# Substitutions in a helical minibinder against PurS

The starting design is a 68-residue minibinder with three helices, and modelling gives it no reliable resting place on its target, the bacterial phosphoribosylformylglycinamidine synthase subunit PurS.

Target sequence: MFEVKITINLKPTVNNPEGLTIKSSLESLGFSNLNSVRVGKNIIVKIDSDDKNEVILQVEEMCSKLLANPIIEQYEFDINQI

Starting design: GPLSEEDERDLRSVTRYASSLLEAGEDPRRILNYLENVAAGVKSPALQVVLSFWAYRFEEYVEALERQ

Folding the sequences together gives this model.
């Protein structure tokens, strides 16, 4: 069995409105040295398989076809056997 | 069922076009309307699921922009 930790972030060229709001709020609280704040999503999937290479291909399809919107988002993932 | 090869080509075409509009500075709300129209017009159930979910995720982004 594999545990897959998928990170979904907006592409660097895409404004991150939630990040901008958090940055502004933190600055109002006195955290004035912030260069940037960006927010993403973490998706954790458990896959019942004993073939890591098969899992890699499956996760690539899941991310590229559904989990990340390729217009504005990018993804990366880590796979650990459990 | 799973996405066919034609579905995958359609997704790549939609992605390429919408991404080019965003890079060109097109109004994100108009890009959302395009995605919603494409999702409504496809016959493939698998493709409809994917495009509807992409439109949903893109709408969250558009609404966040409009709240600024």
């Amino acid at each position: 069995m594999f545990e897959v930790k998928i990170t979904i972030n907006l592409k660097p060229t895409v404004n991150n409105p939630e990040g901008l709001t958090i940055k502004s709020s933190l600055e109002s609280l006195g955290f004035s040295n912030l260069n940037s704040v960006r927010v993403g999503k973490n998706i954790i999937v458990k896959i019942d398989s004993d073939d890591k290479n098969e899992v890699i291909l499956q996760v690539e399809e899941m991310c590229s076809k559904l989990l990340a919107n390729p217009i504005i988002e990018q993804y990366e993932f880590d796979i650990n056997q459990i | 069922g799973p996405l066919s090869e034609e579905d995958e080509r359609d997704l790549r075409s939609v992605t390429r076009y919408a991404s080019s509009l965003l890079e060109a500075g097109e109004d994100p709300r108009r890009i959302l309307n395009y995605l919603e129209n494409v999702a409504a017009g496809v016959k493939s159930p698998a493709l409809q699921v994917v495009l509807s979910f992409w439109a949903y995720r893109f709408e969250e982004y558009v609404e966040a922009l409009e709240r600024q």

All structures and binding effects here are computed predictions, so experiments could show something different. Each variant is built on and compared with the baseline, meaning the best design so far. Substitutions are always in the binder.

## 1. Val50Ile and Ala64Pro

Both residues lie in helix 3, with no assignable contacts. The pair is predicted to diminish binding, and placement stays uncertain. Proline may disrupt the helix, though its effect cannot be separated from isoleucine's.

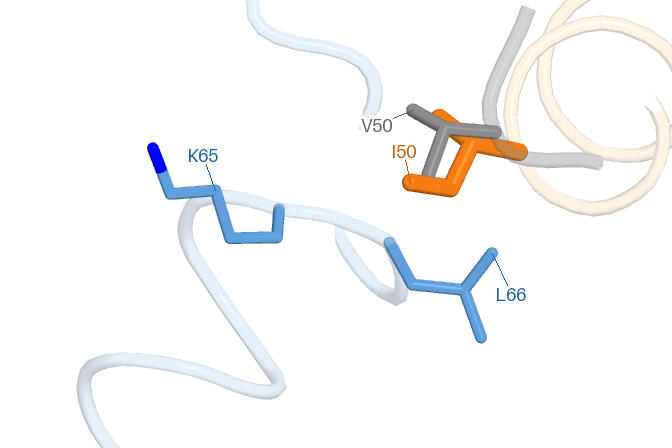
Val50Ile near target Lys65 and Leu66, with the old side chain gray, the new one orange and target residues blue. In every panel, a dashed line is a polar contact in that particular model; the text follows the consensus of the predictions, so the two can differ.

## 2. Leu3Asn

Leu3 sits in the N-terminal loop, without a known partner. Predicted binding is essentially unchanged. The polar replacement leaves the orientation unresolved, and the baseline stays.

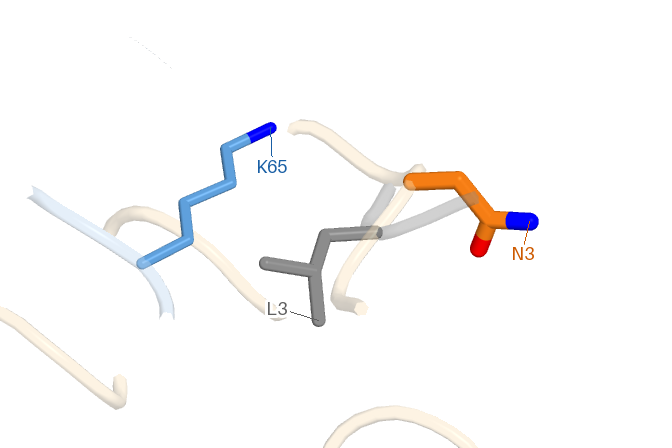
Leu3Asn beside target Lys65.

## 3. Ser19Asp and Leu65Phe

Neither Ser19 in helix 1 nor Leu65 in helix 3 has dependable contacts. Together, the added charge and aromatic ring are predicted to diminish binding. No settled arrangement emerges to explain why.

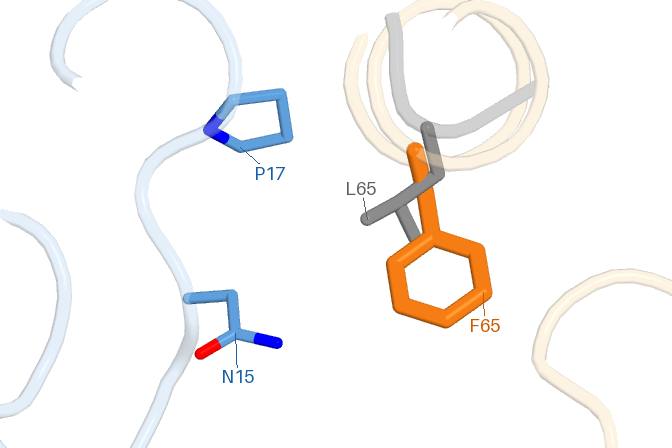
Leu65Phe with target Asn15 and Pro17.

## 4. Arg57Tyr

Arg57 is a long, positive side chain in helix 3, its partners undefined. The model predicts diminished binding with tyrosine. The complex remains too uncertain to suggest a cause.

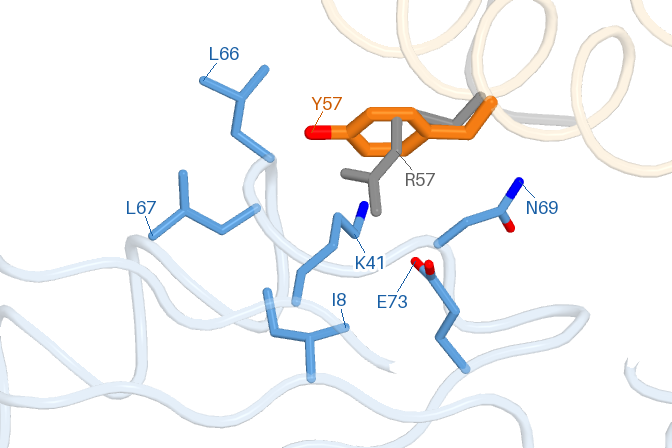
Arg57Tyr with target residues including Lys41, Leu67 and Glu73.

## 5. Tyr61Trp

Tyr61, also in helix 3, has no established contacts either. Tryptophan is predicted to boost binding greatly, and this variant becomes the baseline.

The binder now has a well-defined position. Trp61 lies against target Leu10, Val14 and Ile72 and hydrogen-bonds to the backbone of Asn15. Its larger ring system probably covers this hydrophobic patch better, while the indole NH can donate a hydrogen bond that helps fix the orientation.

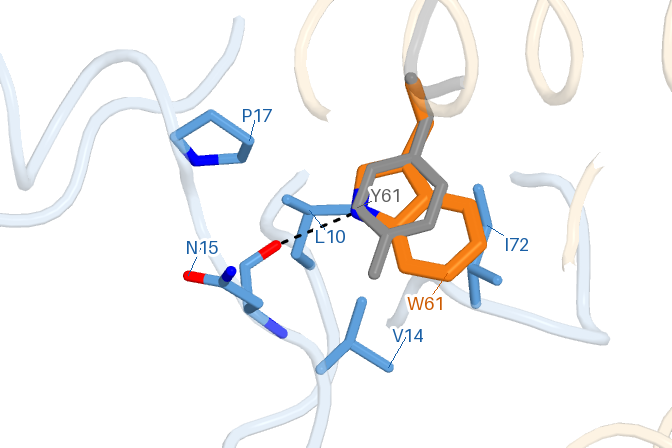
Tyr61Trp with target Leu10, Val14, Asn15, Pro17 and Ile72.

## 6. Ala64Met

Ala64 in helix 3 rests against Pro17, in a target helix. Methionine is predicted to diminish binding. It reaches the same proline and gains no partner, suggesting that extra bulk is unwelcome here.

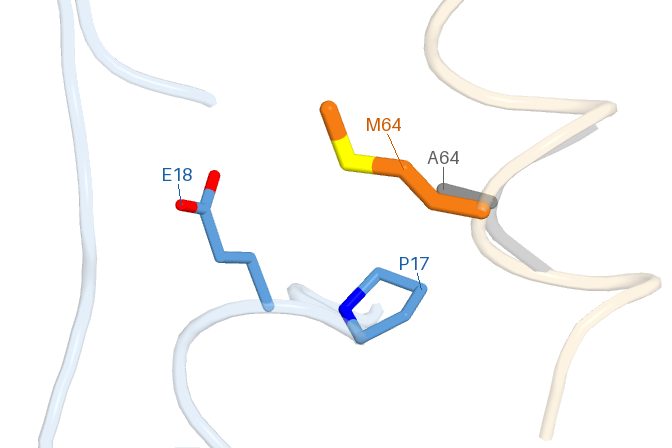
Ala64Met near target Pro17 and Glu18.

## 7. Ser19Met and Glu60Trp

Ser19 brushes target Pro70 and Ile71, while Glu60 in helix 3 forms a salt bridge with target Lys41. Predicted binding is sharply diminished, and the binder no longer docks reliably. Tryptophan cannot keep the salt bridge and methionine may crowd the target loop, so either could be responsible.

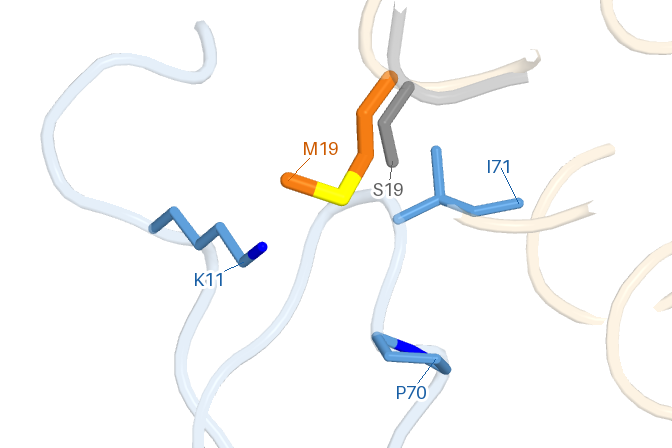
Ser19Met with target Lys11, Pro70 and Ile71.

## 8. Leu65Tyr

Binder Leu65 contacts target Asn15 and Pro17. Tyrosine here is predicted to diminish binding markedly. Only the Pro17 contact remains, and the broad, rigid ring may fit this surface less well than leucine.

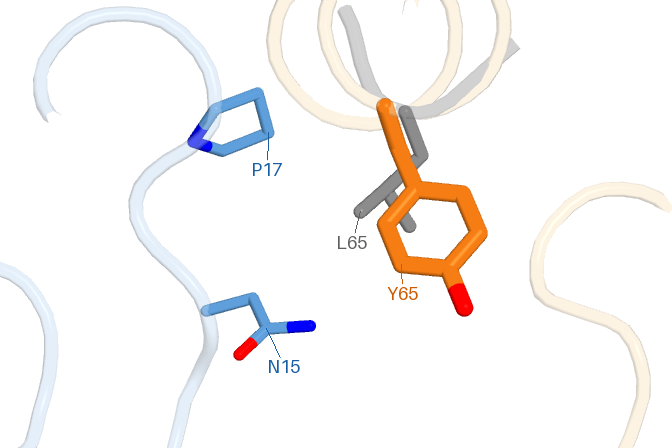
Leu65Tyr beside target Asn15 and Pro17.

## 9. Ser19Ala

This time Ser19, with its light contact to target Pro70 and Ile71, changes alone. Removing its hydroxyl is predicted to diminish binding severely. Alanine still grazes Ile71 but not Pro70, a difference too small to account for the result.

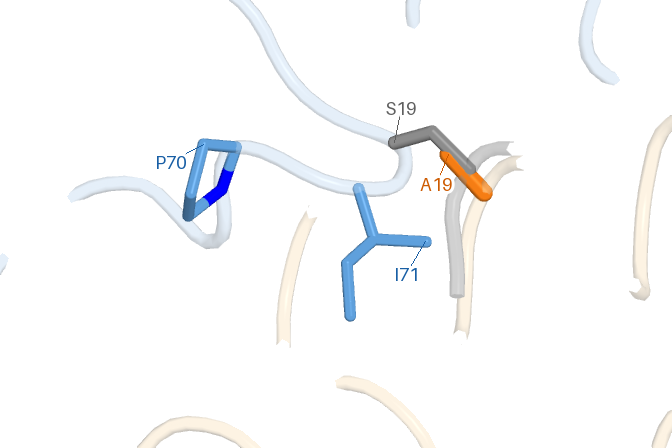
Ser19Ala near target Pro70 and Ile71.

## 10. Leu65Arg

Arginine replaces the leucine that meets target Asn15 and Pro17. The prediction is diminished binding. Arg65 retains only Pro17, and binder Gln68 loses its own packing against that proline. As with tyrosine, a larger side chain may disturb the local fit.

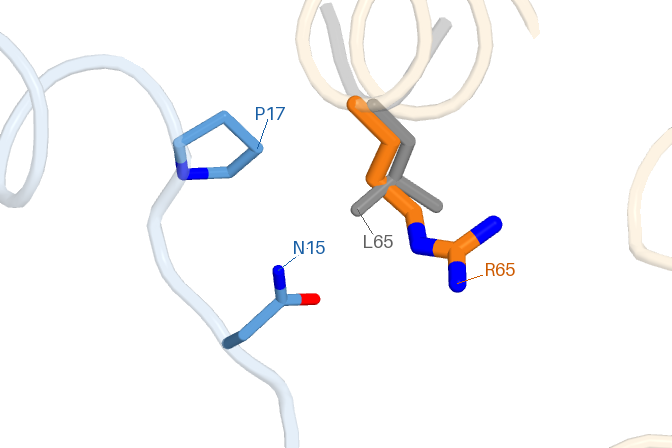
Leu65Arg with target Asn15 and Pro17.

## 11. Phe53Tyr and Ala64Gly

In helix 3, Phe53 lies against target Leu66 and Ala64 against Pro17. The combination leaves predicted binding about level, so it is not kept. Tyr53 reaches Leu67 as well as Leu66, while Gly64 only skims Pro17. Both substitutions could be neutral, or they could cancel.

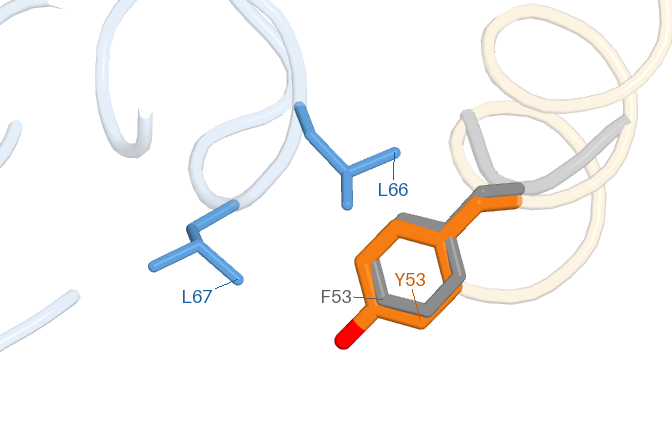
Phe53Tyr beside target Leu66 and Leu67.

## 12. Trp54His

Trp54 in helix 3 covers target Asn69 and Pro70, and its backbone hydrogen-bonds to Asn69. Histidine makes little difference to predicted binding, and the baseline stands.

His54 keeps those interactions, touches target Leu66 and hydrogen-bonds to the backbone of Lys65. Meanwhile, binder Arg57 loses its packing against target Lys41, and Glu60 loses its salt bridge. These gains and losses may balance.

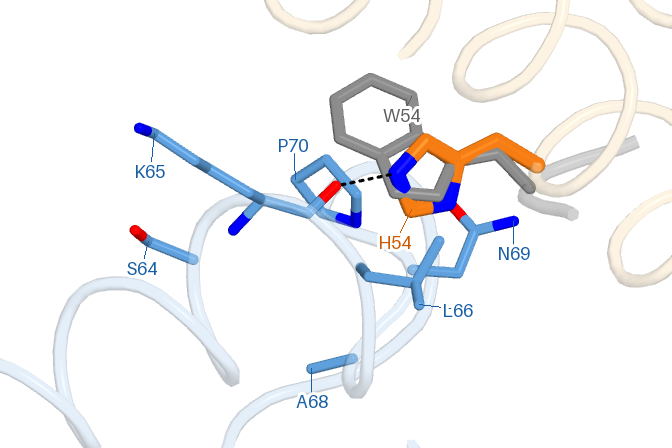
Trp54His with target residues including Lys65, Leu66, Asn69 and Pro70.

## 13. Phe58Tyr

Phe58 in helix 3 sits against target Ile71 and Ile72. Adding a hydroxyl is predicted to diminish binding drastically. The binding position becomes uncertain again, plausibly because a polar group is costly to bury against isoleucines.

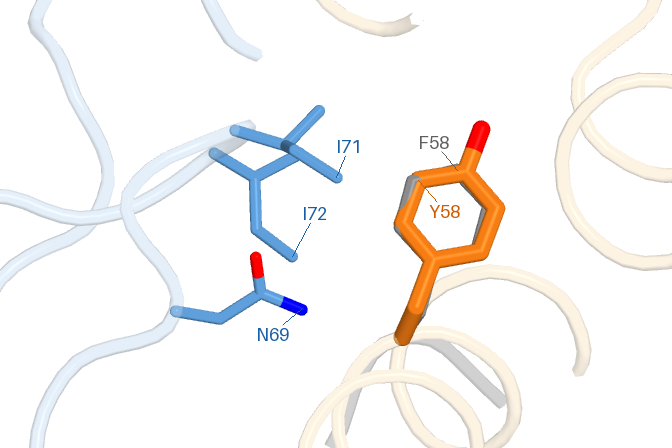
Phe58Tyr with target Asn69, Ile71 and Ile72.

## 14. Leu65Phe

Phenylalanine now comes in alone, replacing the leucine against target Asn15 and Pro17. A large drop in binding is predicted. Phe65 keeps only Pro17, and binder Glu8 ends up near the like-charged target Glu61. Since tyrosine also fares poorly, ring shape or size seems a likelier problem than the hydroxyl.

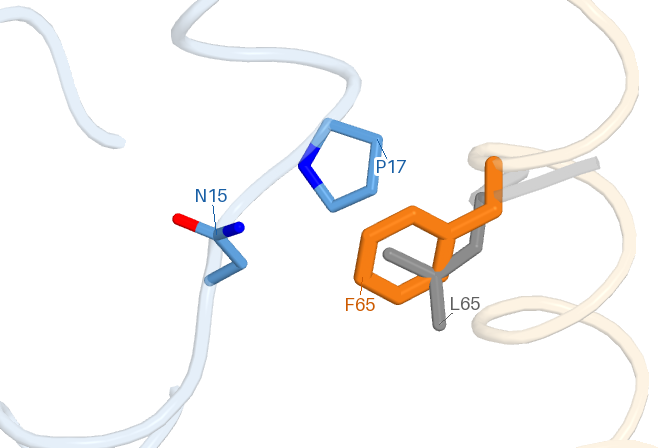
Leu65Phe next to target Asn15 and Pro17.

## 15. Leu3Met and Trp54Leu

Leu3 touches target Lys65, while Trp54 engages Asn69 and Pro70. This pair is predicted to diminish binding substantially.

Met3 keeps its partner, but Leu54 retains only packing with Asn69, and binder Arg57 and Glu60 lose their packing and salt bridge with target Lys41. Histidine also cost those Lys41 contacts, but it offered a ring and a hydrogen bond that leucine cannot. That makes position 54 the likelier cause, although Met3 may contribute.

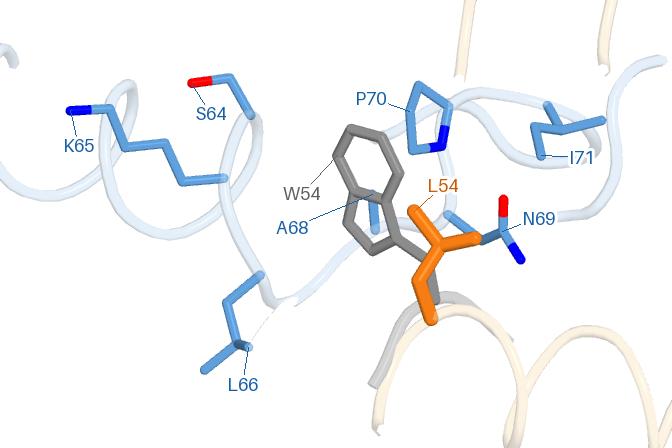
Trp54Leu with target residues including Leu66, Asn69 and Pro70.

## 16. Ala64Gly

Ala64 loses the methyl group that meets target Pro17, with no accompanying substitution. This is predicted to boost binding, giving a new baseline.

Gly64 makes only glancing contact with Pro17, and binder Leu65 lets go of target Asn15. Alongside the methionine result, this suggests the helix benefits from clearance at Pro17. It also implies that Tyr53 offset a gain in variant 11, and that losing Asn15 does not by itself explain the results at position 65.

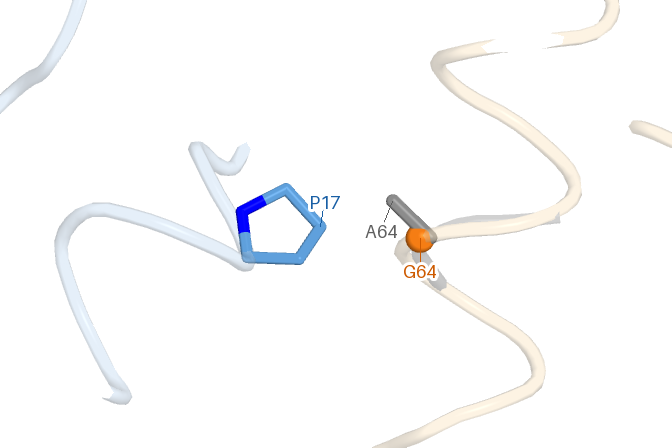
Ala64Gly beside target Pro17.

## 17. Leu3Gln and Arg57Gln

Leu3 lies against target Lys65. Arg57 forms a salt bridge with target Glu73, hydrogen-bonds to the Leu67 backbone and leans on Lys41 despite their shared charge. With both glutamines, predicted binding is diminished.

Gln3 scarcely reaches Lys65. Gln57 keeps the backbone bond and meets Asn69, but gives up Glu73 and Lys41. Binder Phe53 also loses the contact it has with target Leu67 in this baseline. The missing salt bridge is a plausible cause, but neither substitution is isolated.

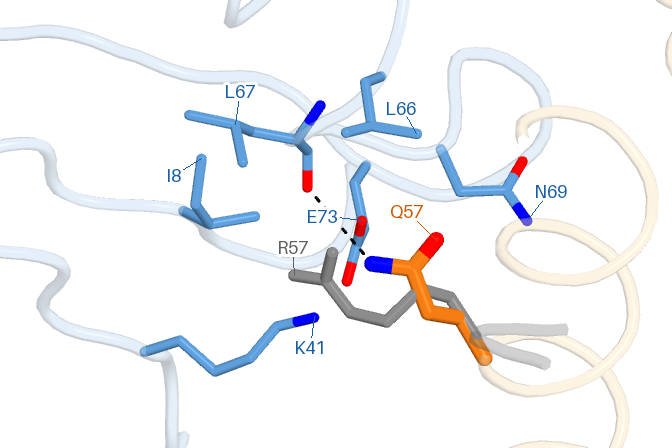
Arg57Gln with target residues including Lys41, Leu67, Asn69 and Glu73.

## 18. Phe53Leu

Phe53 spans target Leu66 and Leu67. Leucine is predicted to diminish binding heavily. It reaches only Leu66, while binder Arg57 and Glu60 again lose their packing and salt bridge with target Lys41. The phenyl ring probably supplies hydrophobic coverage that helps seat this stretch of helix.

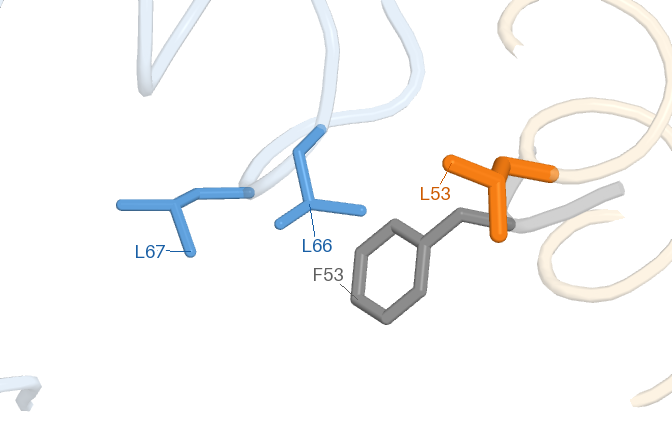
Phe53Leu near target Leu66 and Leu67.

## 19. Glu36Gln and Tyr56Gly

Neither Glu36 in helix 2 nor Tyr56 in helix 3 touches the target consistently. The pair is predicted to boost binding and is carried forward.

The new residues make no lasting target contact either, and binder Gln68 loses a hydrogen bond to the target Pro17 backbone. The contacts do not explain the gain. It may be indirect, and cannot be assigned to either substitution.

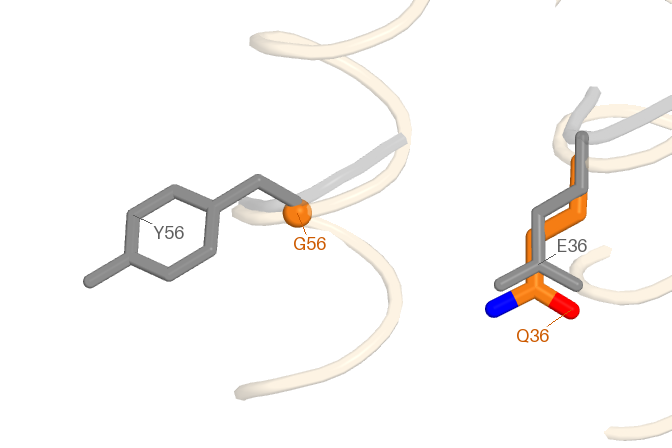
Glu36Gln and Tyr56Gly, with no target residue near enough to be drawn.

## The resulting design

The best design overall carries Glu36Gln, Tyr56Gly, Tyr61Trp and Ala64Gly. It has a confidently modelled interface and is predicted to bind far better than the start.

Final design: GPLSEEDERDLRSVTRYASSLLEAGEDPRRILNYLQNVAAGVKSPALQVVLSFWAGRFEEWVEGLERQ

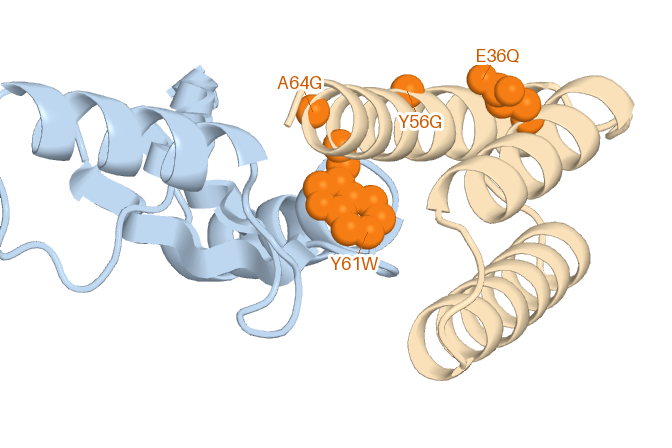
The whole final complex, with the target pale blue, the binder pale orange and side chains that differ from the start as orange spheres.

## What the predictions favor against PurS

Binder helix 3 carries most of the interface. The predictions favor tryptophan at 61, covering target Leu10, Val14, Pro17 and Ile72 and hydrogen-bonding to the Asn15 backbone. Phenylalanine suits position 58, against target Ile71 and Ile72, and position 53, against Leu66 and Leu67. Position 54 accepts tryptophan or histidine, both rings able to hydrogen-bond to the target loop's backbone. Near target Pro17, glycine is preferred at 64 and leucine at 65.

Binder Arg57 and Glu60 complement target Glu73 and Lys41, though the evidence for those salt bridges comes from paired substitutions. Outside helix 3, binder Leu3 and Glu8 meet target Lys65, Thr15 meets Pro70, and Ala18 and Leu35 meet Ile71, and serine is favored over alanine at 19.

The predictions argue against extra bulk at 64, aromatic rings or arginine at 65, a hydroxyl at 58, and leucine in place of the ring at 53.